# A nanobody against the toxin RelE

An arginine stands out among the leucines and phenylalanine near the C-terminus of the target, the addiction module toxin RelE from an unclassified Acidobacteriota bacterium. The binder is a nanobody. All structures and binding outcomes here are computed, not measured.

Target: MYIGKFTPKAVEDIKGLPKNTRKALKKEFEKTILNNPAGCSDELTEPLAGFRSFHFRDYRVVYRIYEDLNAIAVVGVGKKTNDPTSDVYKRLERLATSGKLADTVLKTLRLFPSP

Starting nanobody: QVQLQESGGGLVQAGGSLRLSCAASGSTSSIFEMGWYRQAPGKEREFVAGIDVDGDPWYADSVKGRFTISRDNDTVYLQMNSLKPEDTAVYYCAALVVIRKGGLSATLYWGQGTQVTVSS

A model of the two together, with the target as the first chain:
């Protein structure tokens, strides 16, 4: 079972979900994603190459697997939309091309060993 | 590539102290965190202590108050006080290397291990 780590923006995304959706997603994350993160999700392409997307209802949970750390870093939770300002993938793509996505993942990976 | 060299292991009586050292060499500028793991016979490798680039330490509950991790450049130390027989294990130095080129990658490097034996 993998350890789940969340960027500050991913935490904000989750807090912004409707209460019932947030509870259901937490259960699915613990049951499915943490047990088989590579098997339950789709690989993304440039500029998000190396990240994966898990489909949950209308939402996408975007993360990267760090096998050596037995961890996944969740970088975003949101919907795919036609509006690039609200689309979760377009938001993450902008962060990736500016280097800010790598910065926030690095900060999230600190204190890796968790009992 | 990062190479890690542990030293300072040995045999000590319960209640005694040892100081482990881990010197990192090679491409050390990409080291984000360093730390110690240990493995007793028949057990899984477990986290002991870590320290980041800012000097902030982190400990497993089983060693808090007895062990102190510190860092001087690319060398990490583990001061082990009030040792107990259950601390007997091979202690491994580990370094988390982070590379931002082409995306963010993280690799964990391991040392060869140093034996710590605490007799009752």

Numbering is sequential along each chain, with no antibody scheme. That arginine, Arg110, initially forms a salt bridge with binder Asp52, while CDR3 reaches the target's Arg64 and Tyr66 strand and its Leu106 helix. Every edit is to the binder, and each variant is compared with the current lead, at first the starting design.

## Phe32 to Tyr, Ser105 to Thr, Ala106 to Ser

This variant is predicted to bind worse. In the lead, CDR1's Phe32 lies against target Leu106 and Arg110, and CDR3's Ala106 against target Tyr66, which Ser105 only grazes. New hydroxyls may suit those contacts poorly, but the variant has no reliable pose to check.

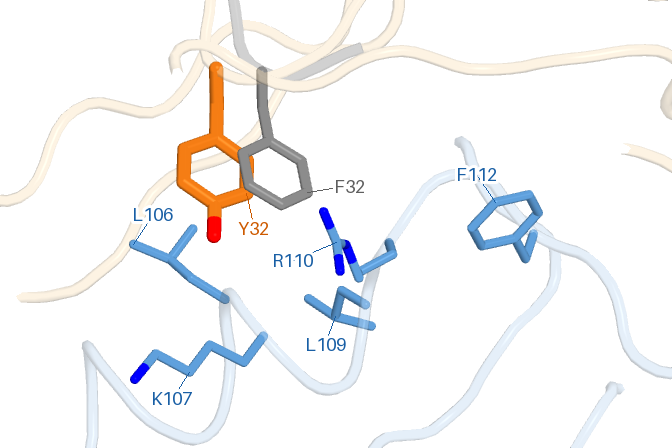
Phe32 to Tyr near Leu106 and Arg110, with the old side chain gray, the new one orange and target residues blue. These views use one predicted model apiece and draw its polar contacts as dashes; the text follows the consensus of the predictions, so the two can differ.

## Leu96 to Gln, Ser105 to Met

These CDR3 edits are predicted to weaken binding. Leu96 rests on target Leu69 and Phe112, a greasy surface where an amide is probably unwelcome. The binding geometry is uncertain, and Met105 may share the blame.

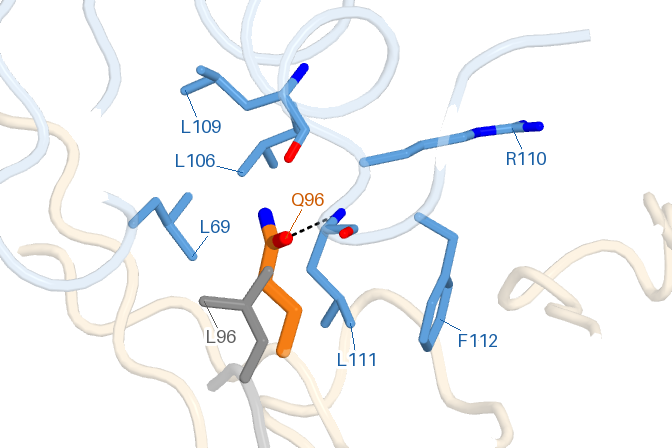
Leu96 to Gln near target Leu69 and Phe112.

## Phe32 to Tyr, Asp54 to Glu

Predicted binding is about the same, so the lead stays. Tyr32 keeps the contact with target Leu106 but leaves Arg110, which also loses its salt bridge to binder Asp52. Neither acid at CDR2 position 54 makes a steady contact.

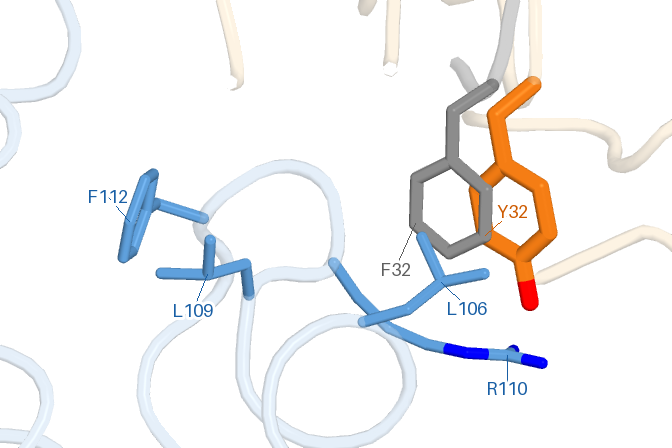
Phe32 to Tyr near target Leu106 and Arg110.

## Asp52 to Tyr, Leu108 to Arg

The pair is predicted to bind worse, and cannot be placed reliably. Tyrosine removes the CDR2 charge that pairs with target Arg110, a plausible cost. CDR3's Leu108 bonds to target Asp68 through its backbone, which arginine would not obviously improve.

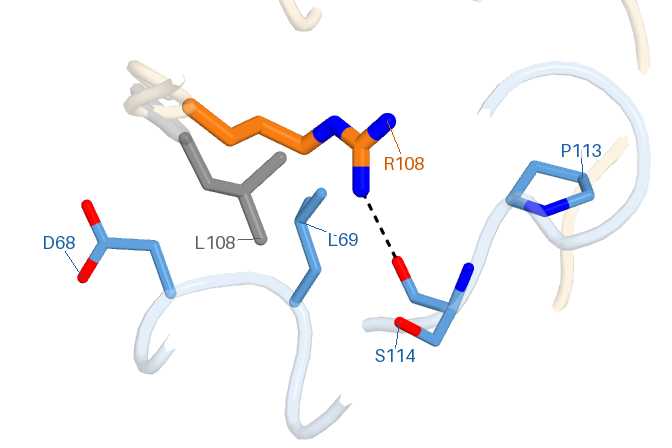
Leu108 to Arg near target Asp68 and Leu69.

## Phe32 to Leu, Glu33 to Trp, Arg100 to Tyr

Predicted binding worsens, with no dependable pose. CDR1's Glu33 hydrogen-bonds to the backbone of target Leu111, and CDR3's Arg100 pairs with target Asp103. Losing those charged side chains may hurt, as may losing the Phe32 ring.

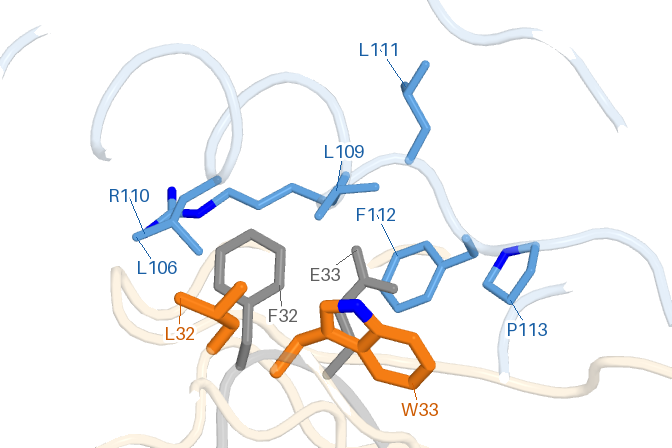
Glu33 to Trp and Phe32 to Leu near target Leu106, Arg110 and Leu111.

## Leu96 to Tyr

On its own, this edit is predicted to bind worse. The model cannot settle on a pose, but the space beside target Leu69 and Phe112 may favor compact, nonpolar leucine over a rigid ring with a hydroxyl.

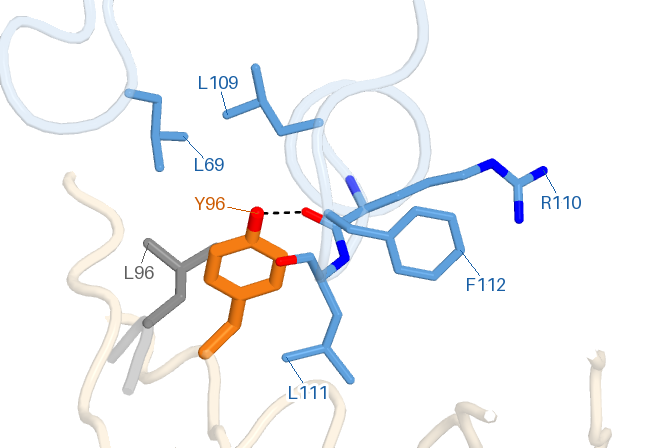
Leu96 to Tyr near target Leu69 and Phe112.

## Phe32 to Glu, Trp58 to Gln

This variant is predicted to bind far better and becomes the current lead. The pose shifts. Glu32 still touches target Leu106, though not Arg110, and CDR2 position 58 moves from target Leu111 to Arg110 and Phe112.

Target Leu111 now nestles against binder Glu33 and framework Tyr37 and Phe47, while Glu33 leaves target Phe112. Removing tryptophan may make room for that leucine, and the new acid may suit the basic surroundings. Neither edit is isolated.

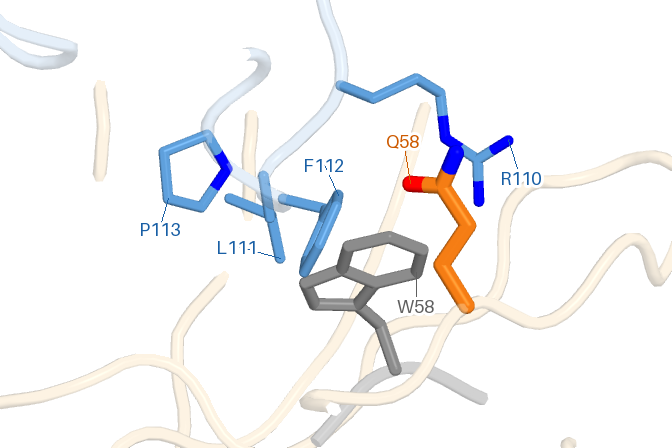
Trp58 to Gln near target Arg110, Leu111 and Phe112.

## Leu104 to Pro

Proline here in CDR3 is predicted to bind better and is carried forward. It keeps leucine's contacts with target Ala102, Val105 and Leu106 and the backbone hydrogen bond to Tyr66. The bond to target Arg64 goes, and binder Glu32 leaves target Leu106. These contacts do not explain the gain; proline may stiffen the loop in a useful shape.

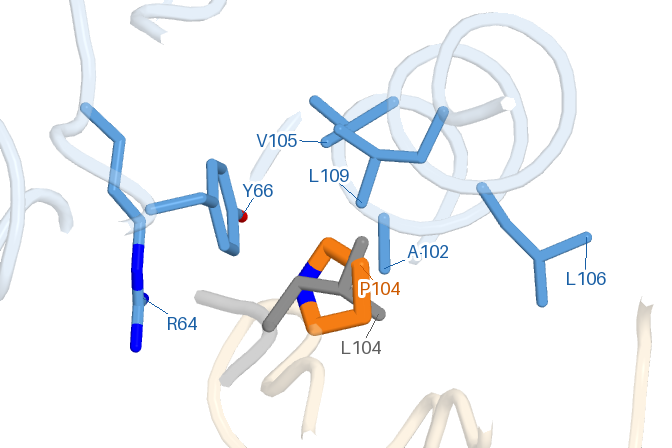
Leu104 to Pro near target Tyr66, Ala102, Val105 and Leu106.

## Ser29 to Phe, Val98 to Thr, Gly103 to Ser

Together these are predicted to bind better, and all enter the lead. CDR1 position 29 stays off the target. In CDR3, Thr98 preserves valine's branched shape against target Leu106, and position 103 remains marginal.

Elsewhere, binder Asp54 gains a salt bridge to target Lys107, Tyr37 bonds to target Ser114, and Glu32 returns to target Leu106. Losses include binder Arg100's bridge to target Asp103 and Gln58's contact with target Phe112. The benefit may be indirect.

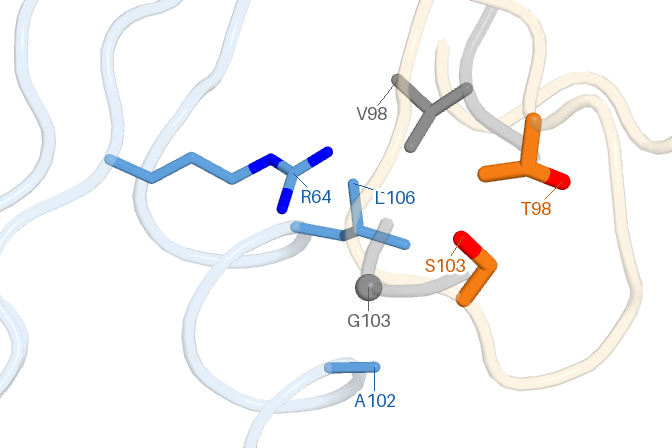
Gly103 to Ser and Val98 to Thr near target Ala102 and Leu106.

## Gln58 to Tyr, Pro104 to Trp

With these aromatics, the binder is predicted to bind worse. Trp104 retains proline's current neighbors, target Phe51, Arg64 and Ala102, and reaches Ala49, Ala96 and Leu101. Tyr58 stays on target Arg110 and bonds to the Leu111 backbone. However, binder Glu33 loses its own bond to that backbone and its salt bridge to Arg110, which may outweigh the added surface.

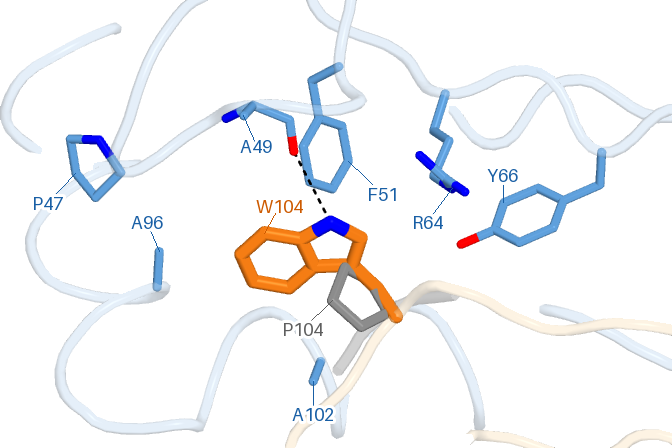
Pro104 to Trp near target Ala49, Phe51, Arg64 and Ala102.

## Ala94 to Leu, Ser105 to Arg

Binding is predicted to be far worse, and no trustworthy pose emerges. Ser105 hydrogen-bonds to target Arg64 in the lead, so arginine would bring like charges together. At the base of CDR3, leucine could crowd target Leu111, which Ala94 just brushes.

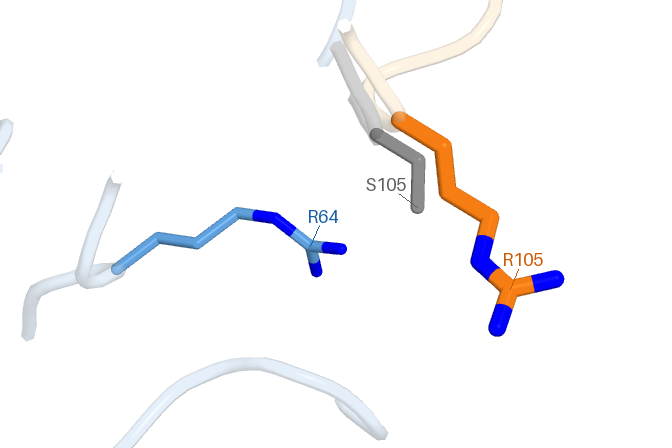
Ser105 to Arg near target Arg64.

## Pro57 to Thr, Thr98 to Pro

This combination is predicted to bind far worse. CDR2's Pro57 only skims target Arg110, while Thr98 rests on target Leu106. Moving a proline from one loop to another could distort both, though the pose is too uncertain to tell.

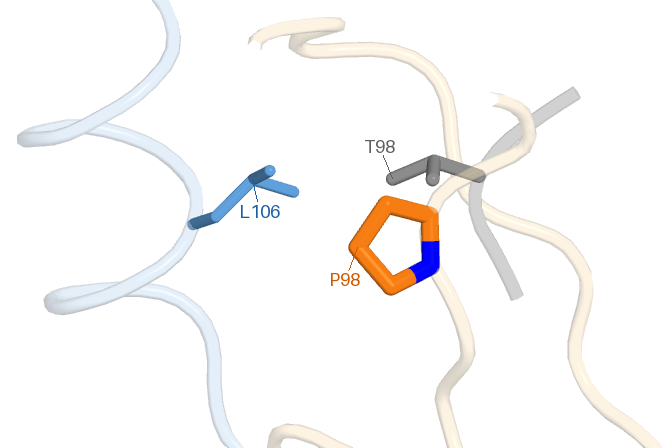
Thr98 to Pro near target Leu106.

## Ile99 to Pro, Ser105 to Asp

These CDR3 edits are predicted to bind better and join the lead. Asp105 turns serine's hydrogen bond with target Arg64 into a salt bridge. Position 99 has no steady contact before or after, but proline may steady the loop. Binder Phe47 and Gln58 pick up target Pro113 and Phe112 respectively, while Tyr37 releases target Ser114. Charge pairing is a likely contributor, though not tested alone.

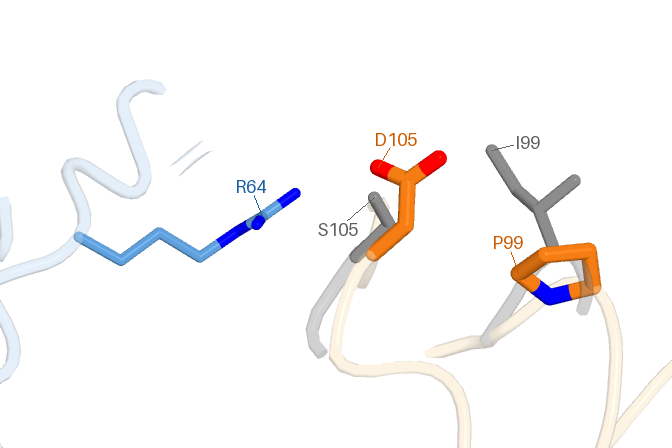
Ser105 to Asp and Ile99 to Pro, with target Arg64.

## Pro57 to Thr

Alone, this edit is predicted to bind worse. The faint touch on target Arg110 disappears, and binder Tyr37, Phe47 and Leu96 lose target Leu111, Pro113 and Leu69 respectively. Such scattered losses suggest that proline supports the shape of the binding face.

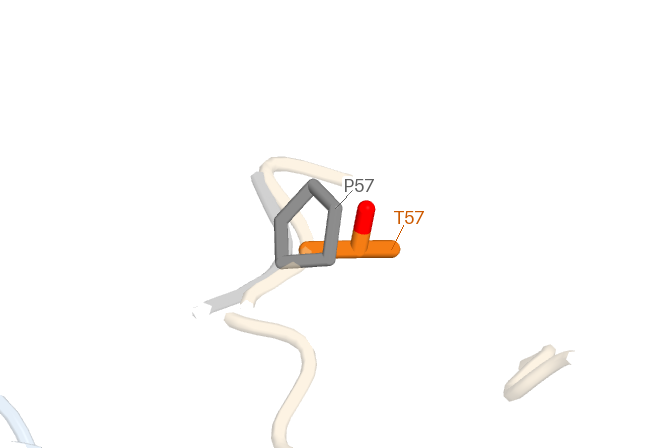
Pro57 to Thr, with no target residue close enough to draw.

## Gly35 to Arg, Leu96 to His

The prediction is for far worse binding, without a credible pose. CDR1's Gly35 lies at the edge of target Leu111, where arginine probably has no room. Histidine also puts a polar ring where Leu96 meets target Leu69 and Leu109.

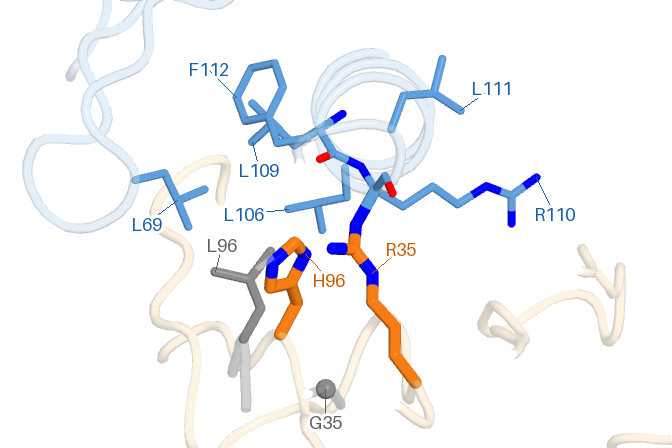
Leu96 to His and Gly35 to Arg near target Leu69, Leu109 and Leu111.

## Leu96 to Tyr, Pro104 to Leu

This variant is predicted to bind far worse. Tyr96 keeps target Leu69 but trades Leu109 for Leu111, which loses binder Tyr37 and Phe47. The ring may disturb that leucine's seat. Binder Asp56 also drops its backbone bond to target Arg110. Leu104 adds contacts with target Val105 and Arg64, yet reverses an earlier predicted gain.

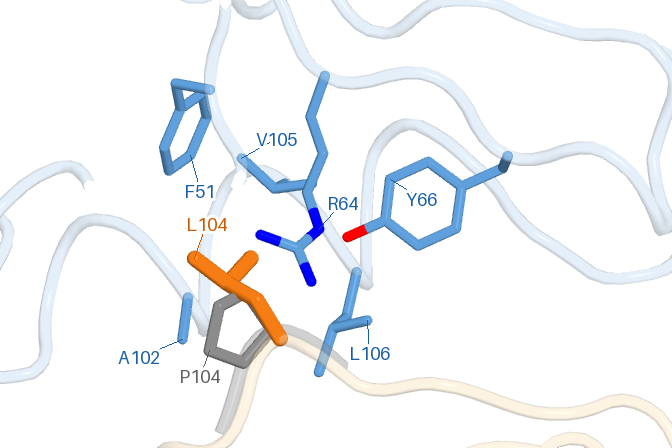
Pro104 to Leu near target Phe51, Arg64, Ala102 and Val105.

## Met34 to Phe, Ala94 to Arg

These larger residues are predicted to bind far worse. CDR1 position 34 stays peripheral, shifting from target Leu111 to Phe112. Arg94 presses on target Leu111, which loses binder Phe47, while target Arg110 loses its Glu33 salt bridge and Asp56 backbone bond. The added bulk may unseat this target loop.

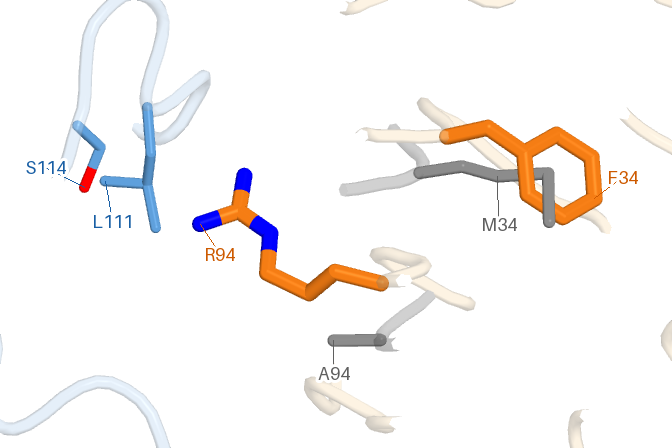
Ala94 to Arg and Met34 to Phe near target Leu111 and Ser114.

## Glu33 to Asp

Shortening this acid is predicted to make binding far worse. Asp33 keeps the salt bridge to target Arg110 and the bond to the Leu111 backbone, and adds Phe112. But binder Phe47 loses target Leu111, and Asp56's backbone bond and Gln58's packing against target Arg110 vanish. The shorter side chain may hold its partners only by pulling the loop away from its other contacts.

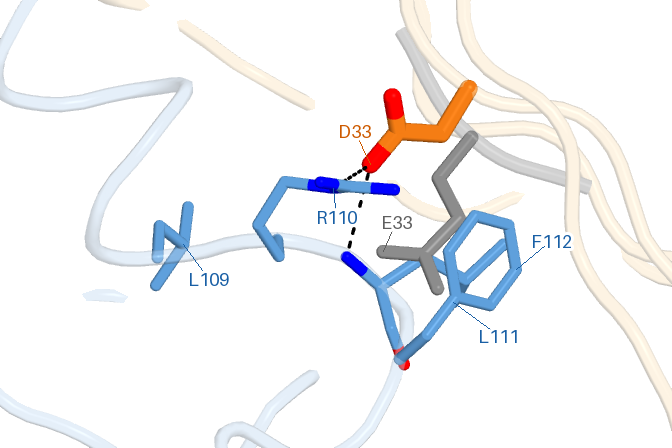
Glu33 to Asp near target Arg110, Leu111 and Phe112.

## Leu96 to Gln, Thr98 to Ser

The pair is predicted to bind far worse. Gln96 only brushes target Leu69 and Leu109, and Ser98, lacking threonine's methyl, scarcely reaches target Leu106. Both edits appear to give up hydrophobic packing.

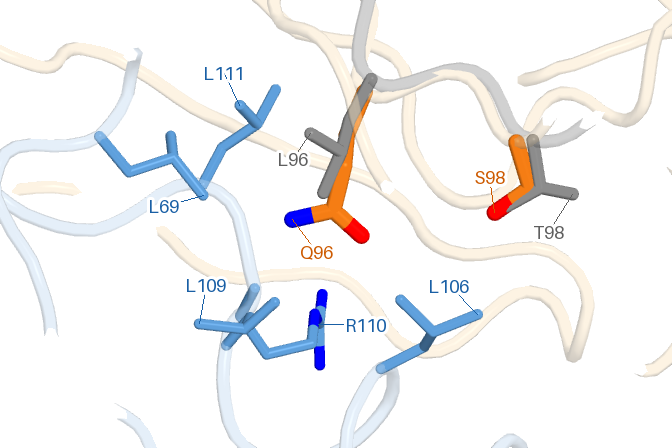
Leu96 to Gln and Thr98 to Ser near target Leu69, Leu106 and Leu109.

## The final design

The best design overall is the lead formed by Ile99 to Pro and Ser105 to Asp. It also carries Phe29, Glu32, Gln58, Thr98, Ser103 and Pro104. It is predicted to bind far better than the start, with a confidently modelled interface.

Final nanobody: QVQLQESGGGLVQAGGSLRLSCAASGSTFSIEEMGWYRQAPGKEREFVAGIDVDGDPQYADSVKGRFTISRDNDTVYLQMNSLKPEDTAVYYCAALVTPRKGSPDATLYWGQGTQVTVSS

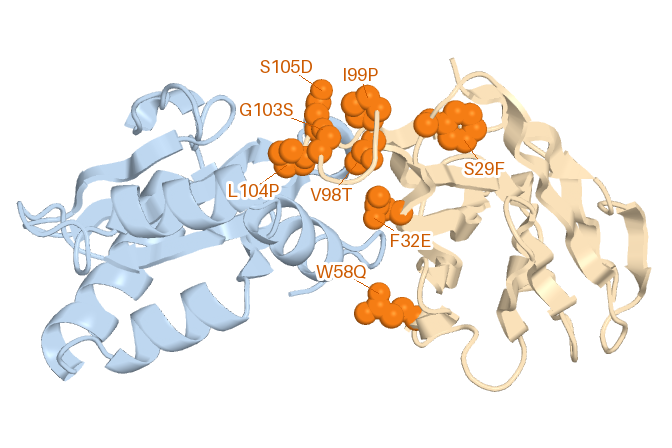
The final complex, with the target pale blue, the binder pale orange and side chains that differ from the start as orange spheres.

## What the target wants

The predictions favor acids facing the target's basic residues. Binder Glu33, Asp52 and Asp56 surround target Arg110, with Gln58 adding a hydrogen bond. Binder Asp54 meets target Lys107, and Asp105 meets target Arg64. At position 33, glutamate's length matters even when the charge is preserved.

They also favor close nonpolar packing: target Leu111 against binder Tyr37 and Phe47, target Leu69 and Leu109 against binder Leu96, and target Leu106 against a branched residue such as binder Thr98. Prolines at binder positions 57 and 104 are each supported by a single edit, probably through loop shape.

Avoid replacing binder Leu96 with polar or aromatic residues. On the weaker evidence of combined edits, also avoid bulk at binder positions 35 and 94, a large aromatic at 58, and positive charge facing target Arg64. Extra contacts do not appear to help when they disturb the fit around target Arg110 and Leu111.